# A nanobody against the helical face of dihydroneopterin aldolase

A tyrosine near the C-terminus of 7,8-dihydroneopterin aldolase from Planctobacterium marinum marked the site for this nanobody, beside helices bearing both charged and nonpolar side chains. All structures and binding changes described here came from computation, with none measured in the lab.

Target sequence: MDKIIINGLLIDTIIGVYDWEREKSQRVILNLVLKTDLNLPMQSDNVADTIDYAAIVQRIEKLAEQHRPELLERFAELIFADLFSLFPLTEIQLQILKPDILQQVDTIGIEITRTRELYVPKGVKG

Starting nanobody: QVQLQQSGGGLVQAGGSLRLSCAASGRTDDILNMGWFRQAPGKEREFVGGISWAVGSATYADSVRGRFTISRDDAKATVYLQMNSLKPEDTAVYYCATLSFNDDDDGYGVYWIWGQGTQVTVSS

Predicted starting complex, target first:
Amino acid sequence: MDKIIINGLLIDTIIGVYDWEREKSQRVILNLVLKTDLNLPMQSDNVADTIDYAAIVQRIEKLAEQHRPELLERFAELIFADLFSLFPLTEIQLQILKPDILQQVDTIGIEITRTRELYVPKGVKG
Amino acid sequence: QVQLQQSGGGLVQAGGSLRLSCAASGRTDDILNMGWFRQAPGKEREFVGGISWAVGSATYADSVRGRFTISRDDAKATVYLQMNSLKPEDTAVYYCATLSFNDDDDGYGVYWIWGQGTQVTVSS
Repeated sequence: MDKIIINGLLIDTIIGVYDWEREKSQRVILNLVLKTDLNLPMQSDNVADTIDYAAIVQRIEKLAEQHRPELLERFAELIFADLFSLFPLTEIQLQILKPDILQQVDTIGIEITRTRELYVPKGVKG
Repeated sequence: QVQLQQSGGGLVQAGGSLRLSCAASGRTDDILNMGWFRQAPGKEREFVGGISWAVGSATYADSVRGRFTISRDDAKATVYLQMNSLKPEDTAVYYCATLSFNDDDDGYGVYWIWGQGTQVTVSS
């Protein structure tokens, strides 16, 4: 099973629930480990032969720009849903880190791992 | 919660065209993506095409690529399936479905919501 590793992806986005967070973008750091199986039914007609990490980055940047999520968990679910729909991934491990506003540590964040099965409909032939 | 209402469909001669609509209502901000599926008599339900709600890019199954087009009306939370150059093998019940975000007390999750289906019949 092949893996793609994307470490240190810098994304500027509106994130968080406080009023000042809604007014000003923050730079978050994404770390991804993507597991692939090229035999999966694909919902994209342009990525069947290889997984293009530049396309993955562009998708994440667009999601952040258009959704301006309040919660890191919601941003993560947007990423999972989009990437599972377009790429032949079996599992995504995603870490999202942002600066600690209290400055007690360098960063604070979440790490979530999801498998493909919840993000595609059951019983559907591809 | 999101609700889906389908419209369009019907009988058409081979080579003809039809346009299906799927209108979303309710908590449409929770929609993550939306897809079109079909089920012919005696066959498994199959993917036709889909669109990312966030970005608006569309993907298609090989059997319909070049003939079917998915589009979106941002203002109406509605997606369309334009079906051109129809063939008798396109005869099926067509469903739209969405993957929607859902919160609960312990966190969040995702689940699929299905439209009611619409019959498309292509005569030879």

Numbering runs sequentially along each chain and follows no antibody scheme. At the start, the binder's CDR3 lay against that tyrosine, target Tyr119, while CDR1 reached target Arg74 and CDR2 met target Arg59 and Asp82. Each step edited the running best, initially the starting nanobody.

## Around the target's Tyr119 and Glu77

Applied to this binder, Val110Pro was predicted to be detrimental to binding. Val110, in CDR3, had packed against target Glu77 and Tyr119. Proline restricts the backbone and may have suited the loop poorly in this setting, but no reliable pose emerged to show it.

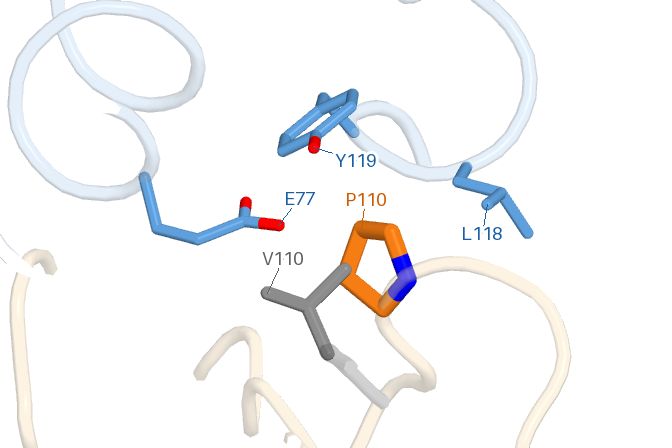
Val110Pro overlaid on the earlier pose near target Glu77 and Tyr119, with the old side chain gray, the new one orange and target residues blue. Each close-up shows one of several predicted models, with close polar atoms joined by dashes; the discussion ignores those that don't recur across predictions.

The Asn33Ser and Leu99Ile variant, built from the running best, was predicted to be the weaker binder. Asn33 in CDR1 had only grazed target Ala81 and Ser85, while Leu99 in CDR3 rested on Tyr119. Isoleucine branches closer to the backbone and might have disturbed that fit, though the pose was uncertain and neither edit was tested alone.

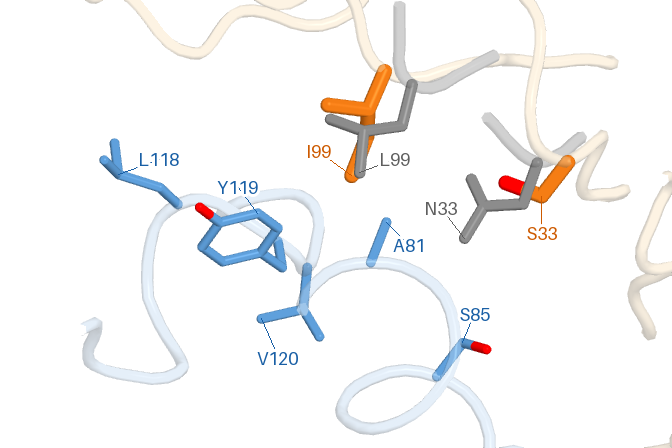
Leu99Ile and Asn33Ser overlaid on the earlier pose near target Ala81, Ser85 and Tyr119.

For Ser52Asp, Val55Pro, Ser57Thr and Phe101Tyr together, the computed verdict was unfavorable. In CDR2, Ser52 and Ser57 had hydrogen-bonded to target Asp82 and Arg59 respectively, and Val55 had touched Arg59 and Lys62. Phe101 in CDR3 had lain on target Arg74 and Glu77. An aspartate facing Asp82 could have been repelled, but the variant could not be placed with confidence.

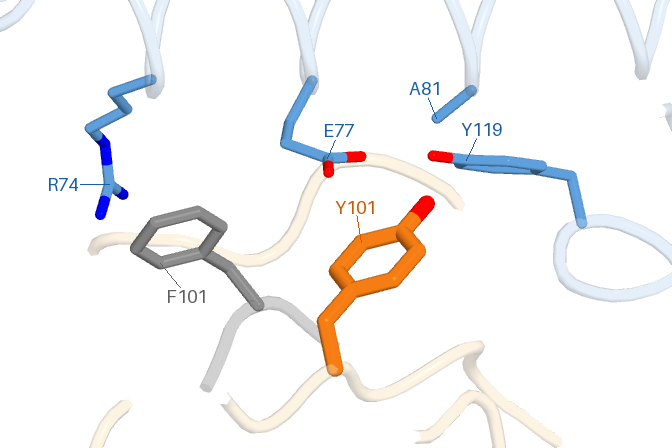
Phe101Tyr overlaid on the earlier pose near target Arg74 and Glu77.

With Ser52Ile, Thr59Asn, Tyr108Ala and Trp112Phe, the binder's modelled hold was weaker, and its pose was unresolved. Isoleucine could not keep the hydrogen bond to target Asp82, and Thr59 in CDR2 had touched target Gln43. CDR3 gave up aromatic surface, which may have mattered: Tyr108 had covered target Glu73 and Glu77, and Trp112 had spanned Tyr119, Val120 and Pro121.

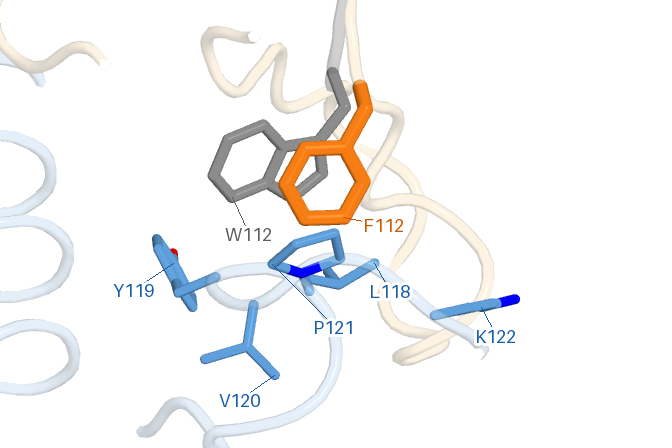
Trp112Phe overlaid on the earlier pose near target Tyr119, Val120 and Pro121.

## The target's charged side chains

Under Ser57Asp, predicted affinity hardly moved. The CDR2 hydrogen bond to target Arg59 became a salt bridge, while binder Asp29 lost its backbone hydrogen bond to Arg74. Exposed charge pairs often repay little more than the cost of shedding water, which may explain the result. The edit was not kept.

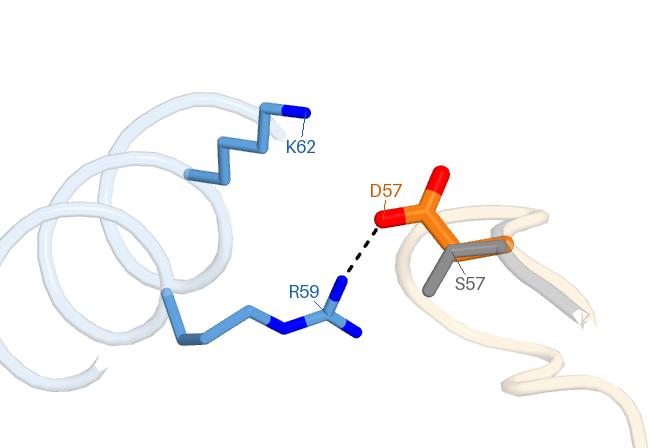
Ser57Asp beside target Arg59 and Lys62.

After Tyr108Ser, predicted binding was reduced, and no dependable pose remained. Serine offered a hydroxyl but lacked the ring that had lain across target Glu73 and Glu77. This single edit suggested that the ring's size and reach mattered, since even glutamates have carbon stems to pack against.

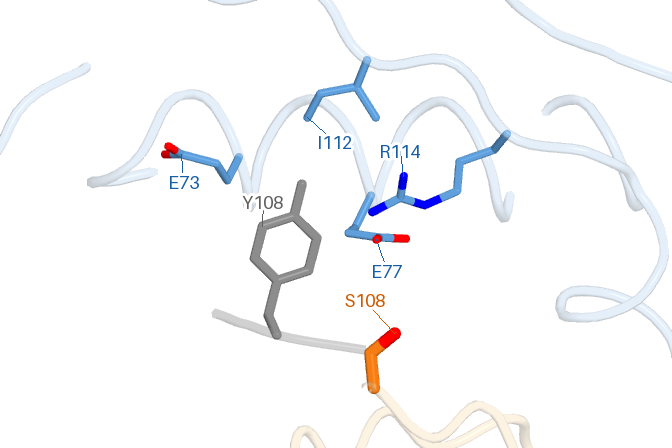
Tyr108Ser overlaid on the earlier pose near target Glu73, Glu77 and Arg114.

## The helix bearing Ala81 and Asp82

Applied together, Asn33Ile and Ser52Val were predicted to benefit binding, and the variant became the running best. Ile33 settled against target Ala81, which asparagine had only brushed. Val52 gave up the hydrogen bond to Asp82 and sat loosely near Ala81 and Ser85. Nonpolar cover for the alanine's methyl group plausibly helped, although the credit belonged to the pair. The gain came despite the loss of backbone hydrogen bonds to target Arg74 and Lys125.

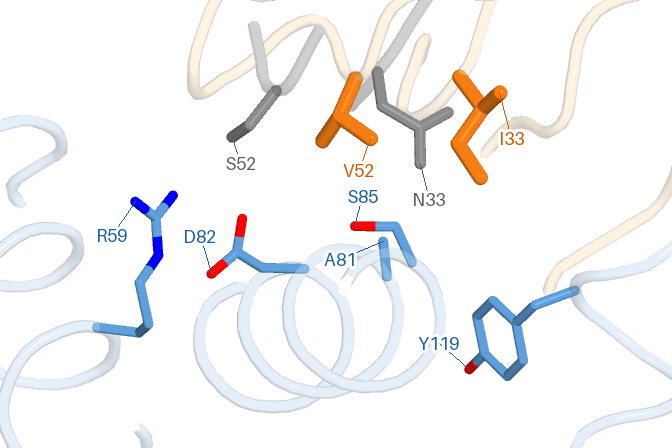
Ser52Val and Asn33Ile near target Ala81, Asp82 and Ser85.

The Val55Thr variant was modelled as a far stronger binder and became the running best. Val55 had by then been resting on target Leu63, whereas Thr55 packed against Asp82 and hydrogen-bonded to it. Threonine keeps valine's branched shape but swaps a methyl for a hydroxyl, so it probably supplied the partner Asp82 had lost at binder position 52. Elsewhere, binder Ile33 reached Tyr119, Val52 closed onto Ala81, and framework Phe47 met Pro121.

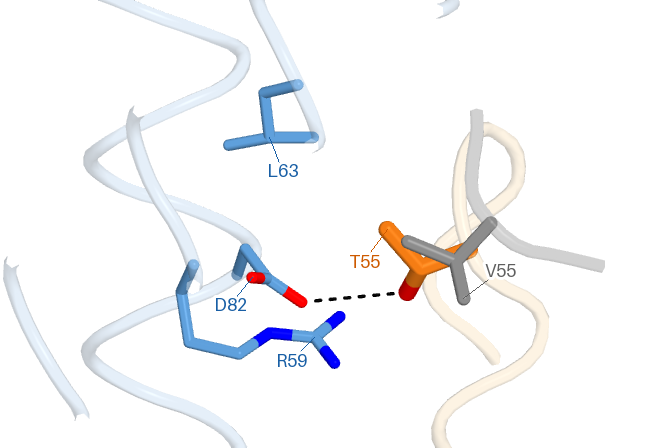
Val55Thr near target Leu63 and Asp82.

## The CDR3 aromatics and the CDR2 surface

For Ala58Ser, Phe101Glu, Val110His and Trp112Gln, the computed verdict was unfavorable. Glu101 made a salt bridge with target Arg74 but lost phenylalanine's contacts with Glu73 and Glu77, and binder Asp30 lost its own bridge to Arg74. His110 only skimmed target Leu118, and Gln112 kept neither tryptophan's hydrogen bond to the Leu118 backbone nor its packing on Pro121. Ser58 in CDR2 stayed peripheral. An exchanged salt bridge seemingly could not offset the lost packing.

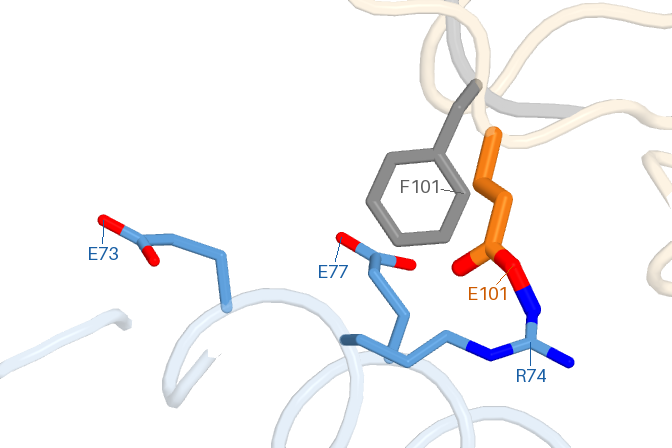
Phe101Glu beside target Glu73, Arg74 and Glu77.

In the Ile33Asn, Val52Phe, Ala58Thr and Tyr108Asp variant, the predicted hold was far weaker, with no trustworthy pose. The edits removed the isoleucine from target Ala81 and Tyr119 and put a bulky ring where valine had fitted against Ala81. Tyr108 had packed on target Glu73, Glu77 and Ile112 and hydrogen-bonded to Glu77 and Arg114, so aspartate there risked repulsion by the glutamates. Ala58 had contributed little contact.

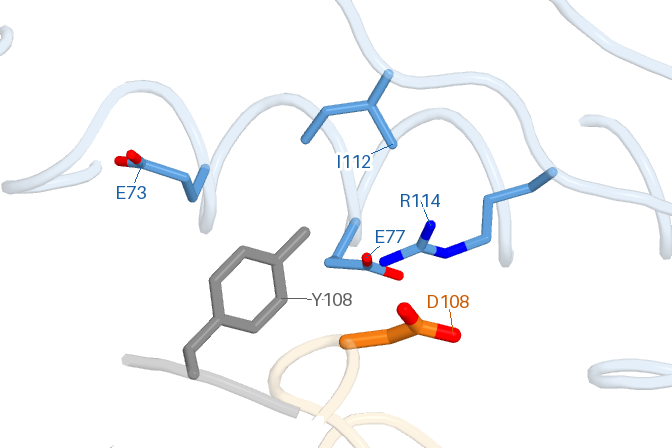
Tyr108Asp overlaid on the earlier pose near target Glu73, Glu77 and Arg114.

Under Phe101Lys and Tyr108Glu, computed affinity fell sharply, and the binder's placement became uncertain. Both rings had covered the patch around target Glu73 and Glu77. Because that patch mixes charges, lysine could have been repelled by Arg74 and glutamate by the target's acids, on top of the lost aromatic surface.

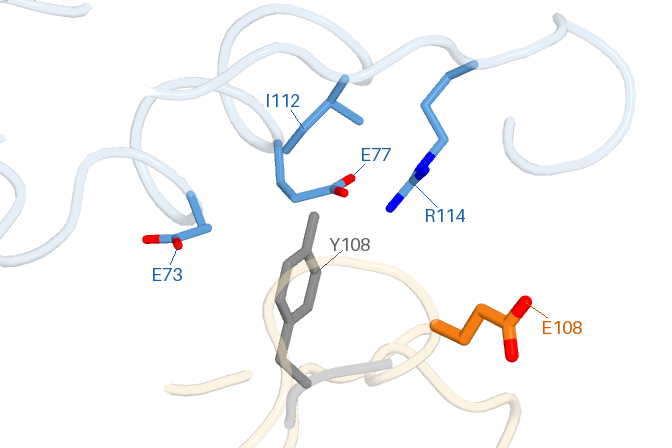
Tyr108Glu overlaid on the earlier pose near target Glu73, Glu77 and Arg114.

After Asp29Glu, Thr55Lys, Ala58Tyr and Thr59Tyr, predicted binding was greatly reduced. Asp29 in CDR1 had scarcely met target Arg74, but Thr55 had been bonded to Asp82, and Thr59 had nestled among Gln43, Ser44, Ser85 and Val120. Lysine may have been too long to replace threonine, and the tyrosines may have crowded the surface. Without a credible pose, the cause stayed open.

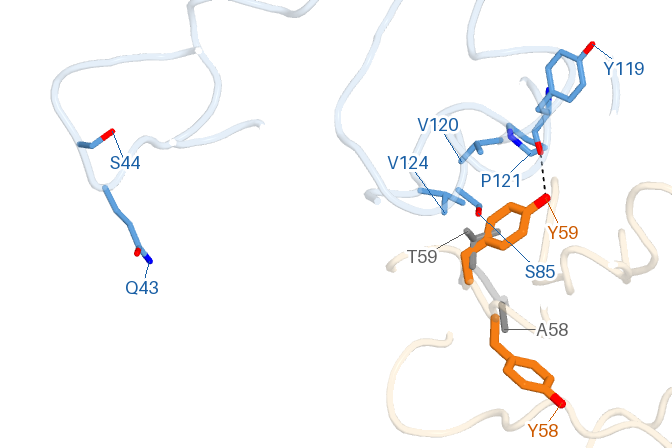
Thr59Tyr and Ala58Tyr near target Gln43, Ser44, Ser85 and Val120.

Applied to the running best, Ile33Tyr and Ala54Tyr were predicted to be highly detrimental. Ile33 had fitted against target Ala81 and Tyr119, and Ala54 in CDR2 had touched His67 and bonded to it through the backbone. Large rings might have overfilled these close contacts, though no firm pose confirmed this.

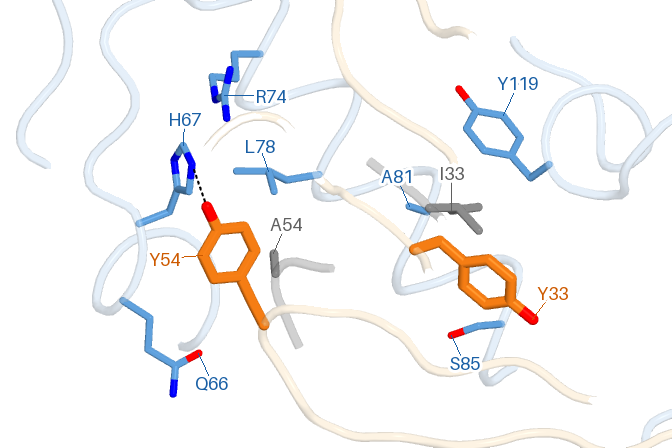
Ala54Tyr and Ile33Tyr near target His67, Ala81 and Tyr119.

## Beside Ser85, Leu86 and Leu118

The Ser57Val, Ala58Thr, Gly109Val and Val110Pro variant was predicted to be the stronger binder and became the running best. Val57 traded a hydrogen bond to target Ser85 for packing on Ser85 and Leu86, a plausible gain beside a leucine. Thr58 and CDR3's Val109 made only glancing contacts. Pro110 kept valine's contacts with target Glu77 and Leu118, while binder Tyr108 let go of Glu77. The same proline had scored worse alone in the starting nanobody, so its effect either depended on context or was outweighed here.

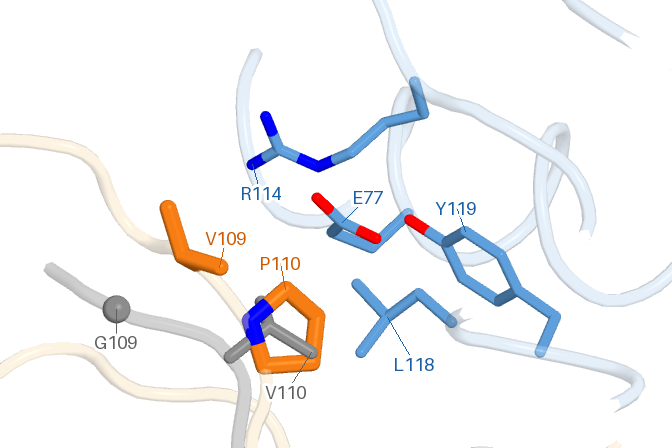
Val110Pro and Gly109Val near target Glu77, Arg114 and Leu118.

For Val52Thr, Thr55Val, Ser100Val and Val109Gly, the computed verdict was strongly unfavorable. Thr52 loosened from target Ala81 and Asp82, Val55 lost the hydrogen bond to Asp82, and binder Asp30 lost its bridge to Arg74. Position 100 in CDR3 made no lasting contact either way, and Gly109 only brushed Arg114. Undoing Val55Thr was the likeliest cause, given its effect alone. Moving the hydroxyl to position 52 apparently did not compensate.

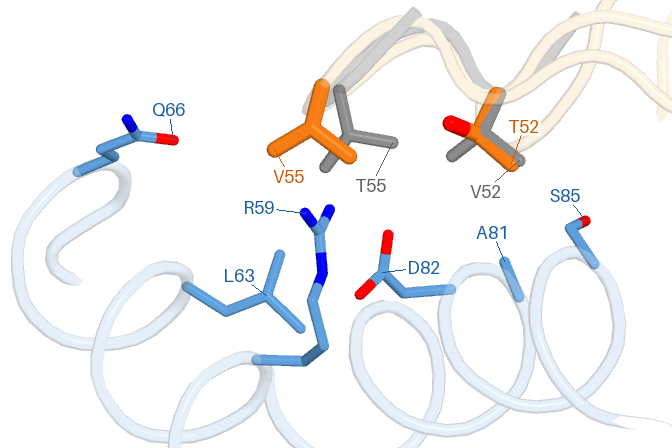
Thr55Val and Val52Thr near target Ala81, Asp82 and Ser85.

With Thr58Arg and Gly107Val, the modelled hold was essentially unchanged, and the running best stayed in place. Arg58 gained a salt bridge to target Asp45 and backbone hydrogen bonds with Ser44 and Asp45. In CDR3, Val107 lost glycine's backbone hydrogen bond to Arg114. These effects may have cancelled, or each may have been small.

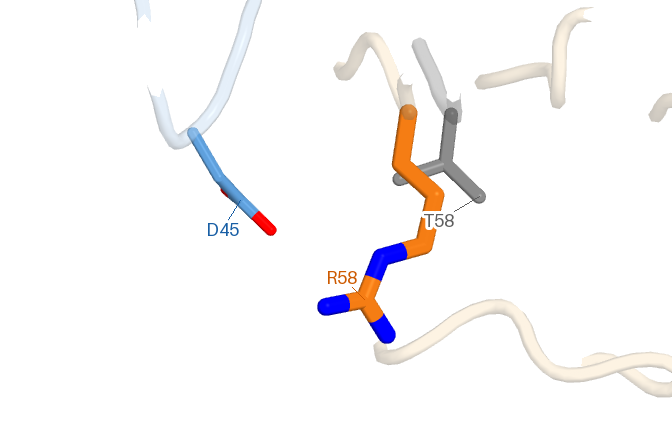
Thr58Arg beside target Asp45.

## The interface as a whole

The best design overall carried Asn33Ile, Ser52Val, Val55Thr, Ser57Val, Ala58Thr, Gly109Val and Val110Pro. It was predicted to bind far better than the start, with a confidently modelled interface.

Final nanobody: QVQLQQSGGGLVQAGGSLRLSCAASGRTDDILIMGWFRQAPGKEREFVGGIVWATGVTTYADSVRGRFTISRDDAKATVYLQMNSLKPEDTAVYYCATLSFNDDDDGYVPYWIWGQGTQVTVSS

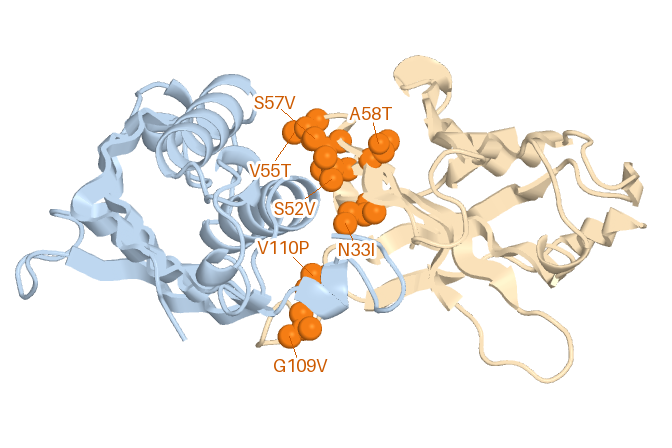
The final complex, with the target pale blue, the binder pale orange and side chains that differ from the start as orange spheres.

The predictions favored compact, branched side chains along the target's helix: binder Ile33 and Val52 over Ala81, and Val57 against Ser85 and Leu86. The clearest single preference was threonine at binder position 55, offering a hydroxyl to target Asp82.

In CDR3, they favored keeping the aromatics, with Phe101 and Tyr108 over the charged patch around target Glu73, and Trp112 against Pro121 and the Leu118 backbone. Binder Leu99 and Pro110 completed the packing around target Leu118, and Asp30 paired with Arg74.

The changes to avoid, by these predictions, were shrinking or charging those aromatics and crowding CDR1 or CDR2 with large rings, though most such evidence came from combined edits. Variants that added salt bridges at the rim brought no clear computed gain.